The binder covers a surface of the target, a DUF7352 domain-containing protein from Micrococcaceae, that is built from β-strands and neighbouring loops. Aromatic side chains lie there among charged and polar ones.

Target sequence: MNRRIYRYELKVNDQAHEIPSGKIVHFTEYRNKHITHEHDRVEVWVEAQLDGDTWRAKTMGNQRVQVFGTGQRIPENAEHIASCLADRLVWHLYRFPEPPAGANQC

The starting design is a 76-residue minibinder: NLPKYYYRYTLWVYDEKKESPVKVEMSKGERENREKVVEIARKLVAEGKEIQILVAKVRRSTGEVVDRSTLGAEDV

Predicted complex (target, then binder):
């Protein structure tokens, strides 16, 4: 089993993000915000399963997540994963339902 | 007259200094254009960078993602 934890930087905006599938093990403020002054970013730590031994190997799927601020409307089909503080704001990470990976035909 | 499905691509490139993947910023039109995404990814691979492309098949009428896959350097 080729599992690795990678940190995925997400811009906090009105967009969903595609990230590799895997257990989301942490959600926090961007670690280098004090250096870059990028206060609109967060980090999602994913235990990803890889088809190989390095990050360049293909992932075994992907998932769609979105960051919401306190008070924003949450889509009915989204599942709460975690919340964190970032620069005096509270952010909430949600995940949308995943379709089966592979040969889904219409 | 639009196709029932369209594809949305997310291009990640490994940043060795940060020791983490970084998303390549692209416009909505670029993220839905396979040829453009592959072109950008191929340049990164030629520079010796590691990439992953996450692919979502989207039903246009509902916005529902109905299939997912991944492309790597061997696919560009």
């Amino acid at each position: 089993m080729n599992r690795r934890i990678y940190r995925y930087e997400l811009k906090v905006n009105d967009q969903a993000h595609e990230i590799p599938s895997g257990k989301i093990v942490h959600f926090t403020e961007y670690r280098n915000k004090h250096i870059t002054h990028e206060h609109d970013r967060v980090e999602v730590w994913v235990e990803a399963q890889l088809d190989g031994d390095t990050w360049r190997a293909k992932t075994m799927g992907n998932q769609r997540v979105q960051v919401f601020g306190t008070g924003q409307r949450i889509p009915e089909n989204a599942e709460h994963i975690a919340s964190c503080l970032a620069d005096r704001l509270v952010w909430h990470l949600y995940r949308f339902p995943e379709p089966p990976a592979g040969a889904n035909q219409c | 007259n639009l196709p029932k499905y369209y594809y949305r691509y997310t291009l990640w490139v490994y940043d060795e200094k940060k020791e983490s993947p970084v998303k390549v910023e692209m416009s909505k039109g670029e993220r839905e254009n396979r040829e453009k995404v592959v072109e950008i990814a191929r340049k990164l691979v030629a520079e010796g960078k590691e990439i992953q492309i996450l692919v979502a098949k989207v039903r246009r009428s509902t916005g529902e993602v109905v299939d997912r896959s991944t492309l790597g350097a061997e696919d560009v």

Every structure and outcome here is a computed prediction of the interface, and none comes from an experiment. Each variant is made from the best design so far, called the reference, and compared with it. Substitutions always refer to the binder.

## Variant 1: R8K

With R8K, predicted affinity is lower. In the binder's first strand, R8 forms a salt bridge with target E18, despite lying near the like charge of target R64. Lysine keeps the charge but holds no steady contact, suggesting that arginine's reach and broad guanidinium group matter. Binder R68 and T70 also lose hydrogen bonds. The starting design remains the reference.

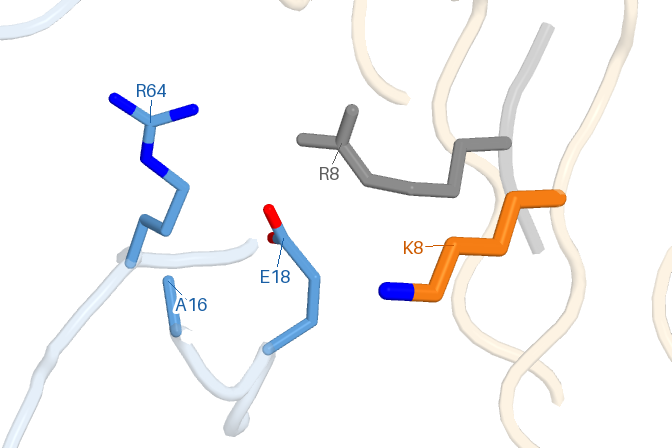
R8K beside target E18 and R64, with the old side chain gray, the new one orange and target residues blue. Only one of the repeated predictions is pictured each time, with dashes for its possible hydrogen bonds; only those that persist from model to model count as bonds in the text.

## Variant 2: E50R

E50R is predicted to be deleterious. E50, in the third strand, packs against target W55 and R56. Arginine keeps the W55 contact and hydrogen-bonds to target Y6, but leaves R56, possibly repelled by its positive charge. New polar contacts form elsewhere, while binder W12 loses its packing on target I19 and W55. The substitution is dropped.

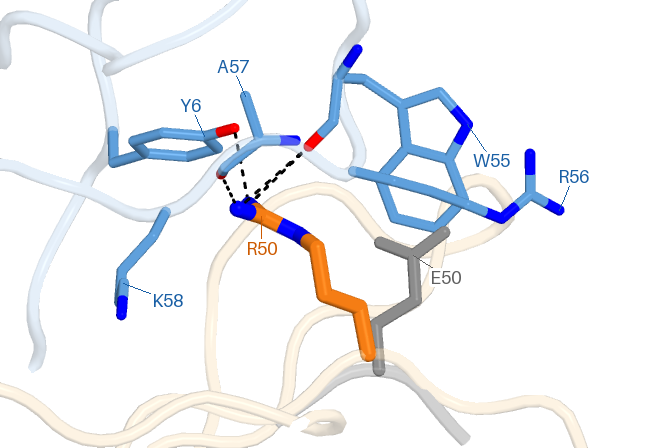
E50R with target Y6, W55 and R56.

## Variant 3: S20A and A56V

Combining S20A with A56V gives a much poorer predicted binder. In the reference, second-strand S20 rests against target R7, and third-strand A56 only grazes target E18. The variant has no reliable modelled placement, so the contacts cannot show whether trimming one side chain or enlarging the other is responsible. Neither is kept.

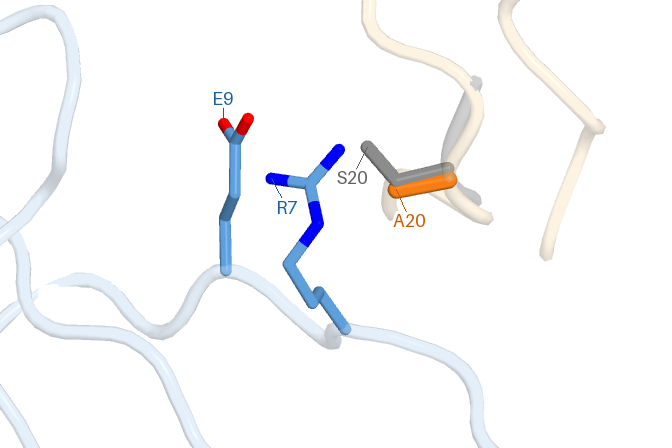
S20A near target R7 and E9, with the variant laid onto the reference pose.

## Variant 4: I51V

The modelled interaction gets weaker with I51V. Both isoleucine and valine make only marginal contact with target W55 and R56 from this third-strand position, so the local contacts do not explain the result. The effect may be indirect: binder Q52 gains contacts, while R68 and T70 lose hydrogen bonds to target N62 and T59. I51 stays.

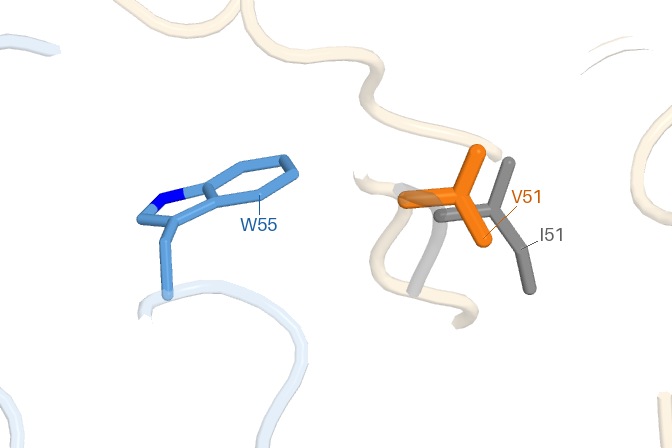
I51V beside target W55.

## Variant 5: E19K and E50M

Together, E19K and E50M are predicted to be severely damaging. Second-strand E19 lies at the fringe of target R7, and E50 packs on target W55 and R56. Both substitutions remove a negative charge near an arginine, which could be unfavourable, but no dependable pose emerges to test that idea or separate their effects. The reference is unchanged.

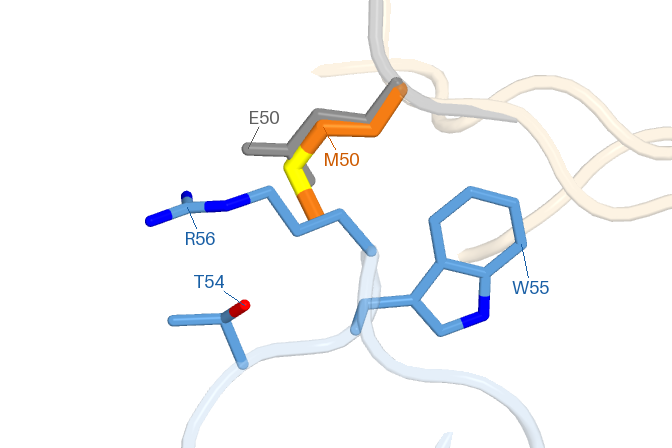
E50M near target W55 and R56, with the variant superimposed on the reference pose.

## Variant 6: P21F

P21F makes predicted affinity much higher. In the second strand, proline packs on target Y6, Y8 and W55, but has no backbone NH to donate. Phenylalanine keeps the tyrosine contacts and forms backbone-to-backbone hydrogen bonds with target R7 and E9. The gain plausibly comes from letting the binder's strand pair with the target's while setting an aromatic ring against the tyrosines.

The pose shifts as well. Binder E19 gains a backbone hydrogen bond and a salt bridge with target R7, and binder V22 packs on target E9, while positions 12 and 21 part from target W55. This variant becomes the reference.

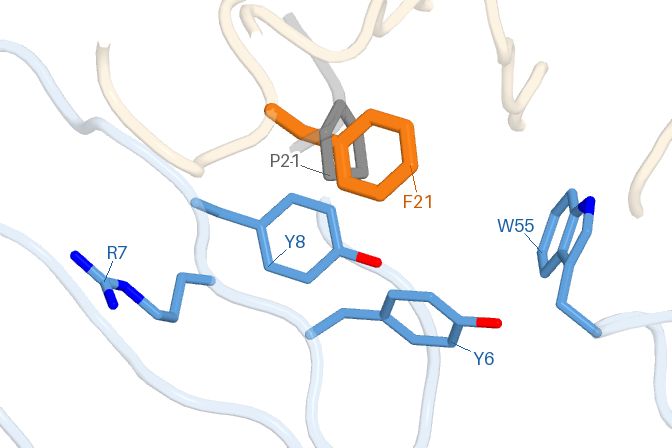
P21F among target Y6, R7, Y8 and W55.

## Variant 7: Q52Y and L54F

The modelled interaction becomes far weaker with Q52Y and L54F. Both positions are in the third strand. Q52 hydrogen-bonds to target Y8 and packs on Y8 and W55, while L54 nestles among target E18, I19, P20, W55 and N62. Aromatic rings may overcrowd this region, although the variant's placement is too uncertain to confirm that or blame either one. Both are discarded.

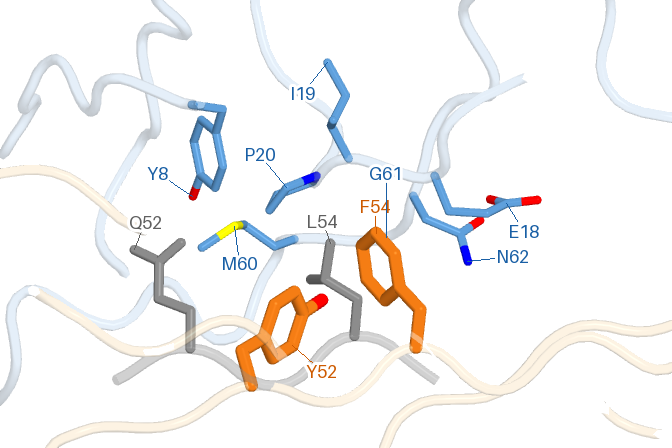
Q52Y and L54F with target Y8, E18, I19, P20 and N62.

## Variant 8: S20I and R68L

S20I with R68L is predicted to be beneficial. Serine at position 20 packs only on target R7, whereas isoleucine also reaches Y8, E9, Y30 and E43. Its branched side chain suits a strand and can rest on the nonpolar portions of charged residues.

In the fourth strand, R68 has a salt bridge to target E18 and a hydrogen bond to N62, but sits close to the positive R64. Leucine gives up those polar bonds, removes the charge conflict and packs on target N62, R64 and P99. Nearby, binder V65 gains packing on R64. Either substitution could supply the benefit, and both pass into the new reference.

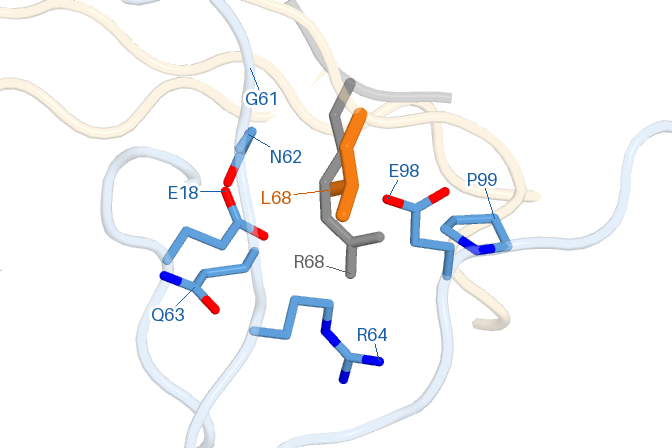
R68L with target E18, N62, R64 and P99.

## Variant 9: V66L and T70V

The pair V66L and T70V is predicted to be neutral. Fourth-strand position 66 only skims target P99 with either residue. At position 70, the similarly shaped valine keeps threonine's packing on target K58 and G61 but loses contact with T59, including a hydrogen bond to its backbone. That bond appears dispensable in this combination. The reference stays as it is.

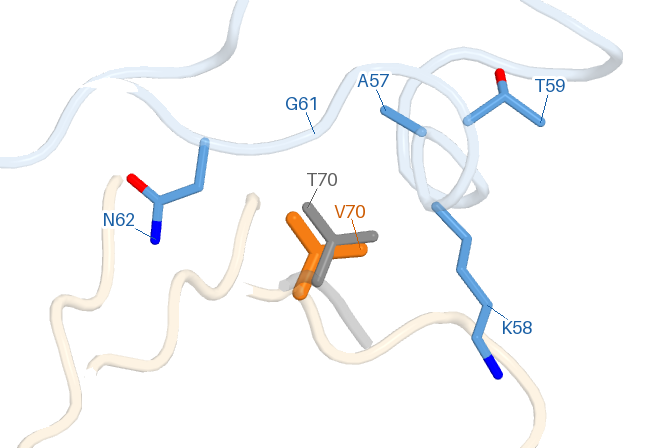
T70V beside target K58, T59 and G61.

## Variant 10: K17R and V22I

Predicted affinity hardly moves with K17R and V22I. Loop position 17 has no lasting target contact as either lysine or arginine. At position 22, isoleucine packs on target E9 just as valine does, so its extra carbon finds no new partner. Neither is carried forward.

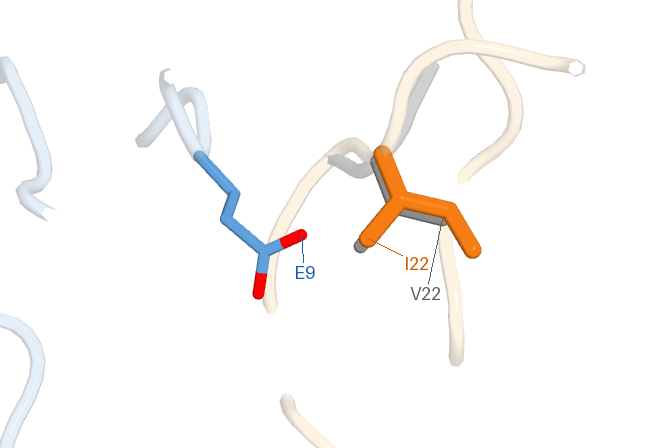
V22I next to target E9.

## Variant 11: F21Y

F21Y is predicted to be tolerated, with no gain. Tyrosine preserves the packing on target Y6 and Y8 and the backbone hydrogen bonds with R7 and E9. The ring and backbone seem to do the work, and the added hydroxyl makes no new bond. The reference keeps F21.

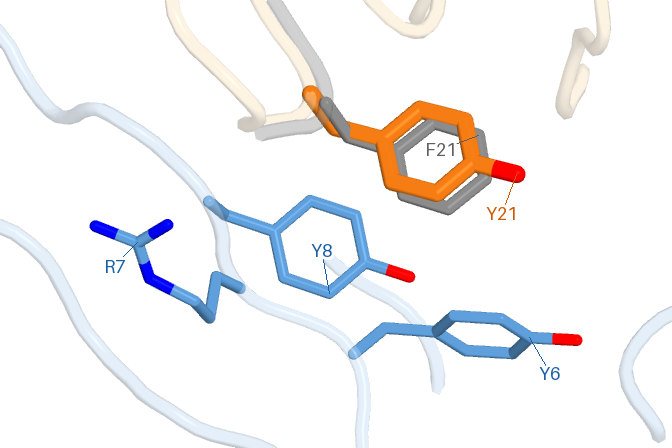
F21Y against target Y6, R7 and Y8.

## Variant 12: W12M and T70L

A far poorer predicted binder results from W12M and T70L. First-strand W12 packs on target Y8 and I19 and hydrogen-bonds to the backbone of E18. Methionine, lacking the broad ring and its NH, scarcely reaches these residues. Leucine at position 70 loses the K58 packing and the hydrogen bond to target T59.

Since variant 9 loses that bond without a predicted penalty, W12M is the likelier cause, though leucine's bulk may contribute. Both are rejected.

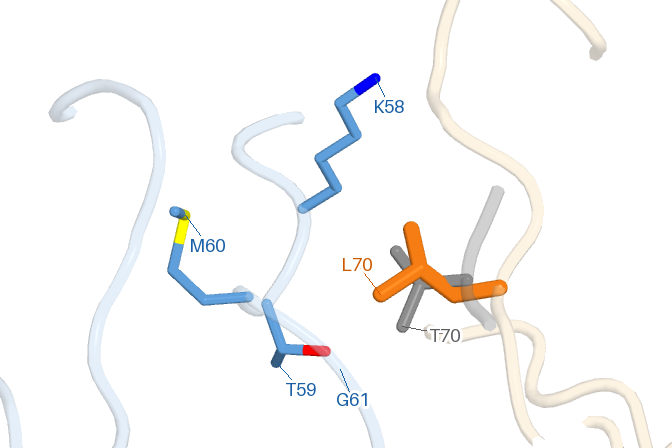
T70L with target K58, T59 and G61.

## Variant 13: D67G

D67G leaves the modelled interaction about as strong as before. This fourth-strand position only brushes target P99, with or without a side chain, so the aspartate seems to add little at the interface. The substitution is not adopted.

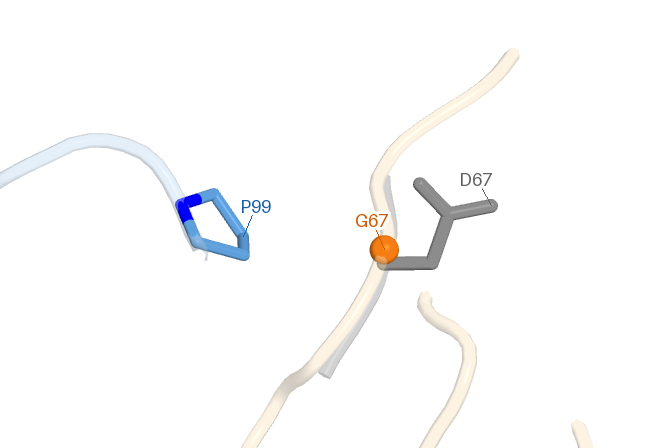
D67G near target P99.

## Variant 14: W12I and K18G

Predicted affinity is much lower with W12I and K18G, and the variant cannot be placed with confidence. Isoleucine removes the tryptophan ring that meets target Y8, I19 and E18. Glycine removes a loop lysine that forms a salt bridge with target E9 and packs on Y30, albeit near the positive R41. The result echoes variant 12 in pointing to W12, but either loss could matter. Neither substitution is retained.

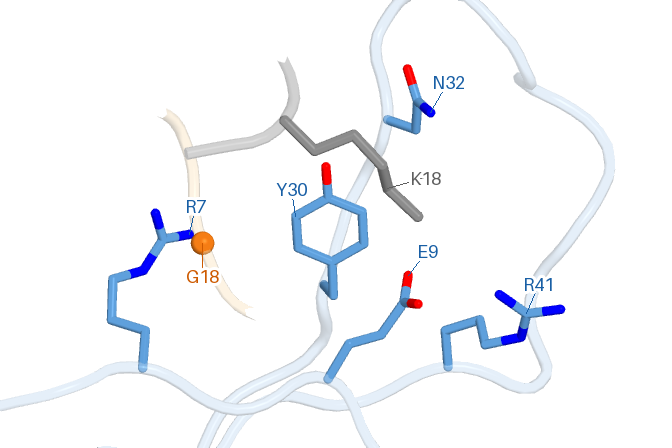
K18G near target E9, Y30 and R41, with the variant laid onto the reference pose.

## Variant 15: E74N

The predicted effect of E74N is neutral. Loop residue E74 forms a salt bridge with target K58 in the starting design, but only grazes it in the current reference. Asparagine makes no steady contact, so there is apparently little to lose. E74 is kept.

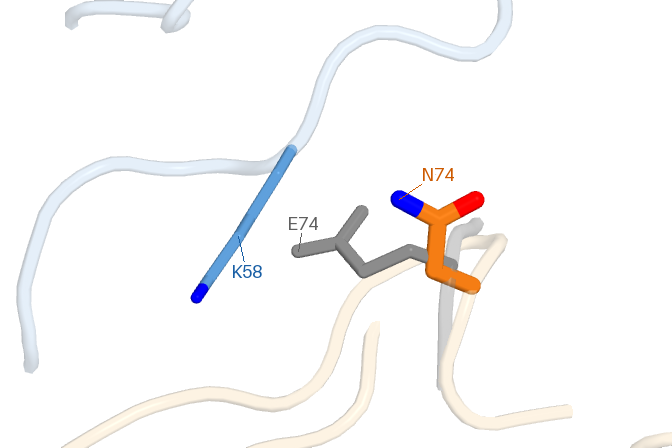
E74N near target K58.

## Variant 16: V45Y and E74Y

V45Y plus E74Y yields an equally good predicted binder, roughly speaking. In the second helix, position 45 trades valine's packing on target W55 for packing and a backbone hydrogen bond with R56. Y74 finds no stable partner, while binder D75 gains a salt bridge to target K58. These exchanges seem to balance, and the reference stands.

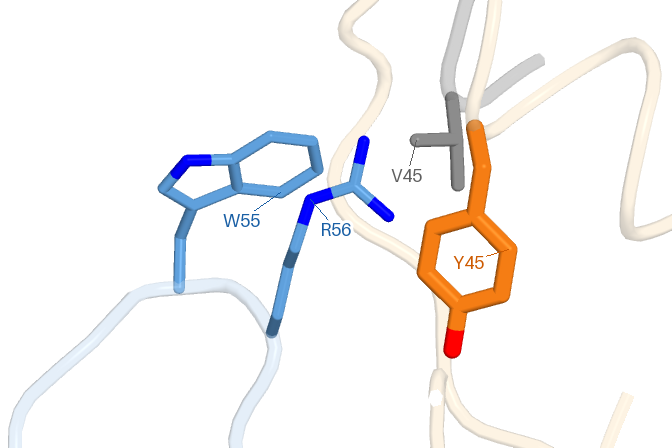
V45Y beside target W55 and R56.

## Variant 17: E19L

With E19L, predicted affinity is essentially unchanged. Position 19 hydrogen-bonds to target R7 through its backbone, which leucine does equally well. The glutamate's salt bridge to R7 is already absent after variant 8, so its charge appears unnecessary in this pose. E19 remains.

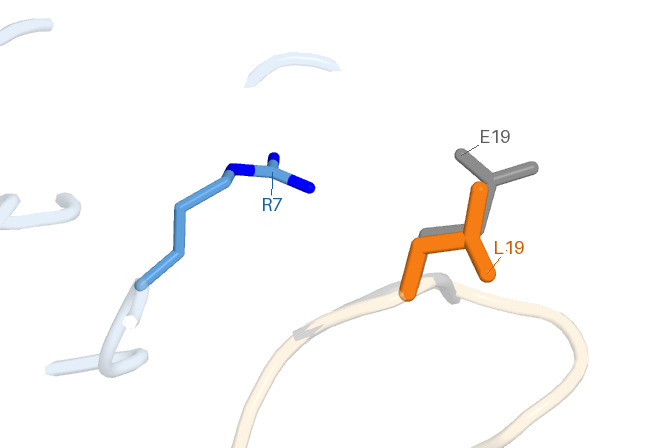
E19L alongside target R7.

## Variant 18: V45I

V45I is predicted to be neutral. Isoleucine packs on target W55 as valine does and reaches nothing further, so the substitution is not kept.

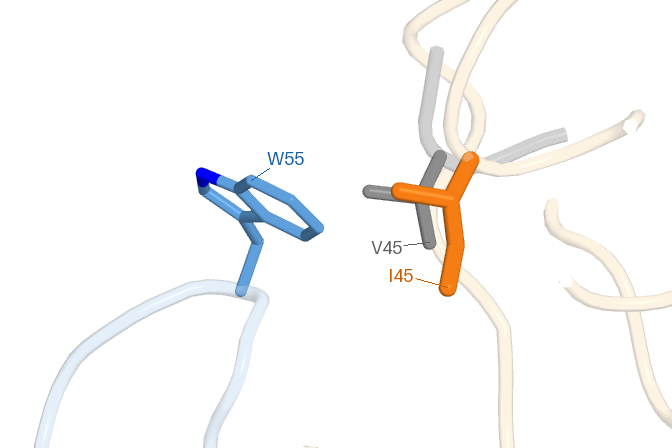
V45I against target W55.

## What the target favors

The best design is variant 8, which carries S20I, P21F and R68L. It has a confidently modelled interface and is a far better predicted binder than the start.

Final sequence: NLPKYYYRYTLWVYDEKKEIFVKVEMSKGERENREKVVEIARKLVAEGKEIQILVAKVRRSTGEVVDLSTLGAEDV

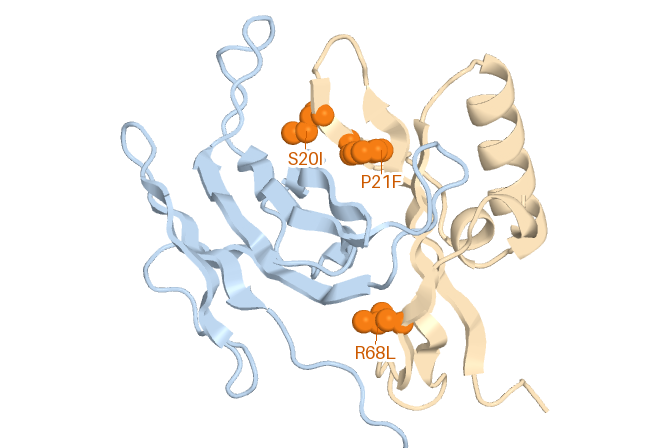
The whole final complex, with the target pale blue, the binder pale orange and side chains that differ from the start as orange spheres.

Above all, the predictions favor a binder strand that pairs with the target's R7 to E9 segment. Position 21 suits phenylalanine or tyrosine, with a free backbone NH and a ring against target Y6 and Y8, rather than proline. As a pair, isoleucine at 20 and leucine at 68 are favored for nonpolar packing near target Y30 and R64, respectively.

Around these, the predictions support keeping binder R8 for its salt bridge to target E18, and W12 against target Y8 and I19. Binder K18, Q52 and L54 are also best preserved, although they, like W12, are changed only in pairs. Aromatic rings at both 52 and 54 are disfavored, as are E50R and I51V in the starting pose and the pairs S20A with A56V and E19K with E50M. In the final pose, positions 17, 19, 22, 45, 66, 67 and 74, along with valine at 70, accept the substitutions tried but offer no predicted gain.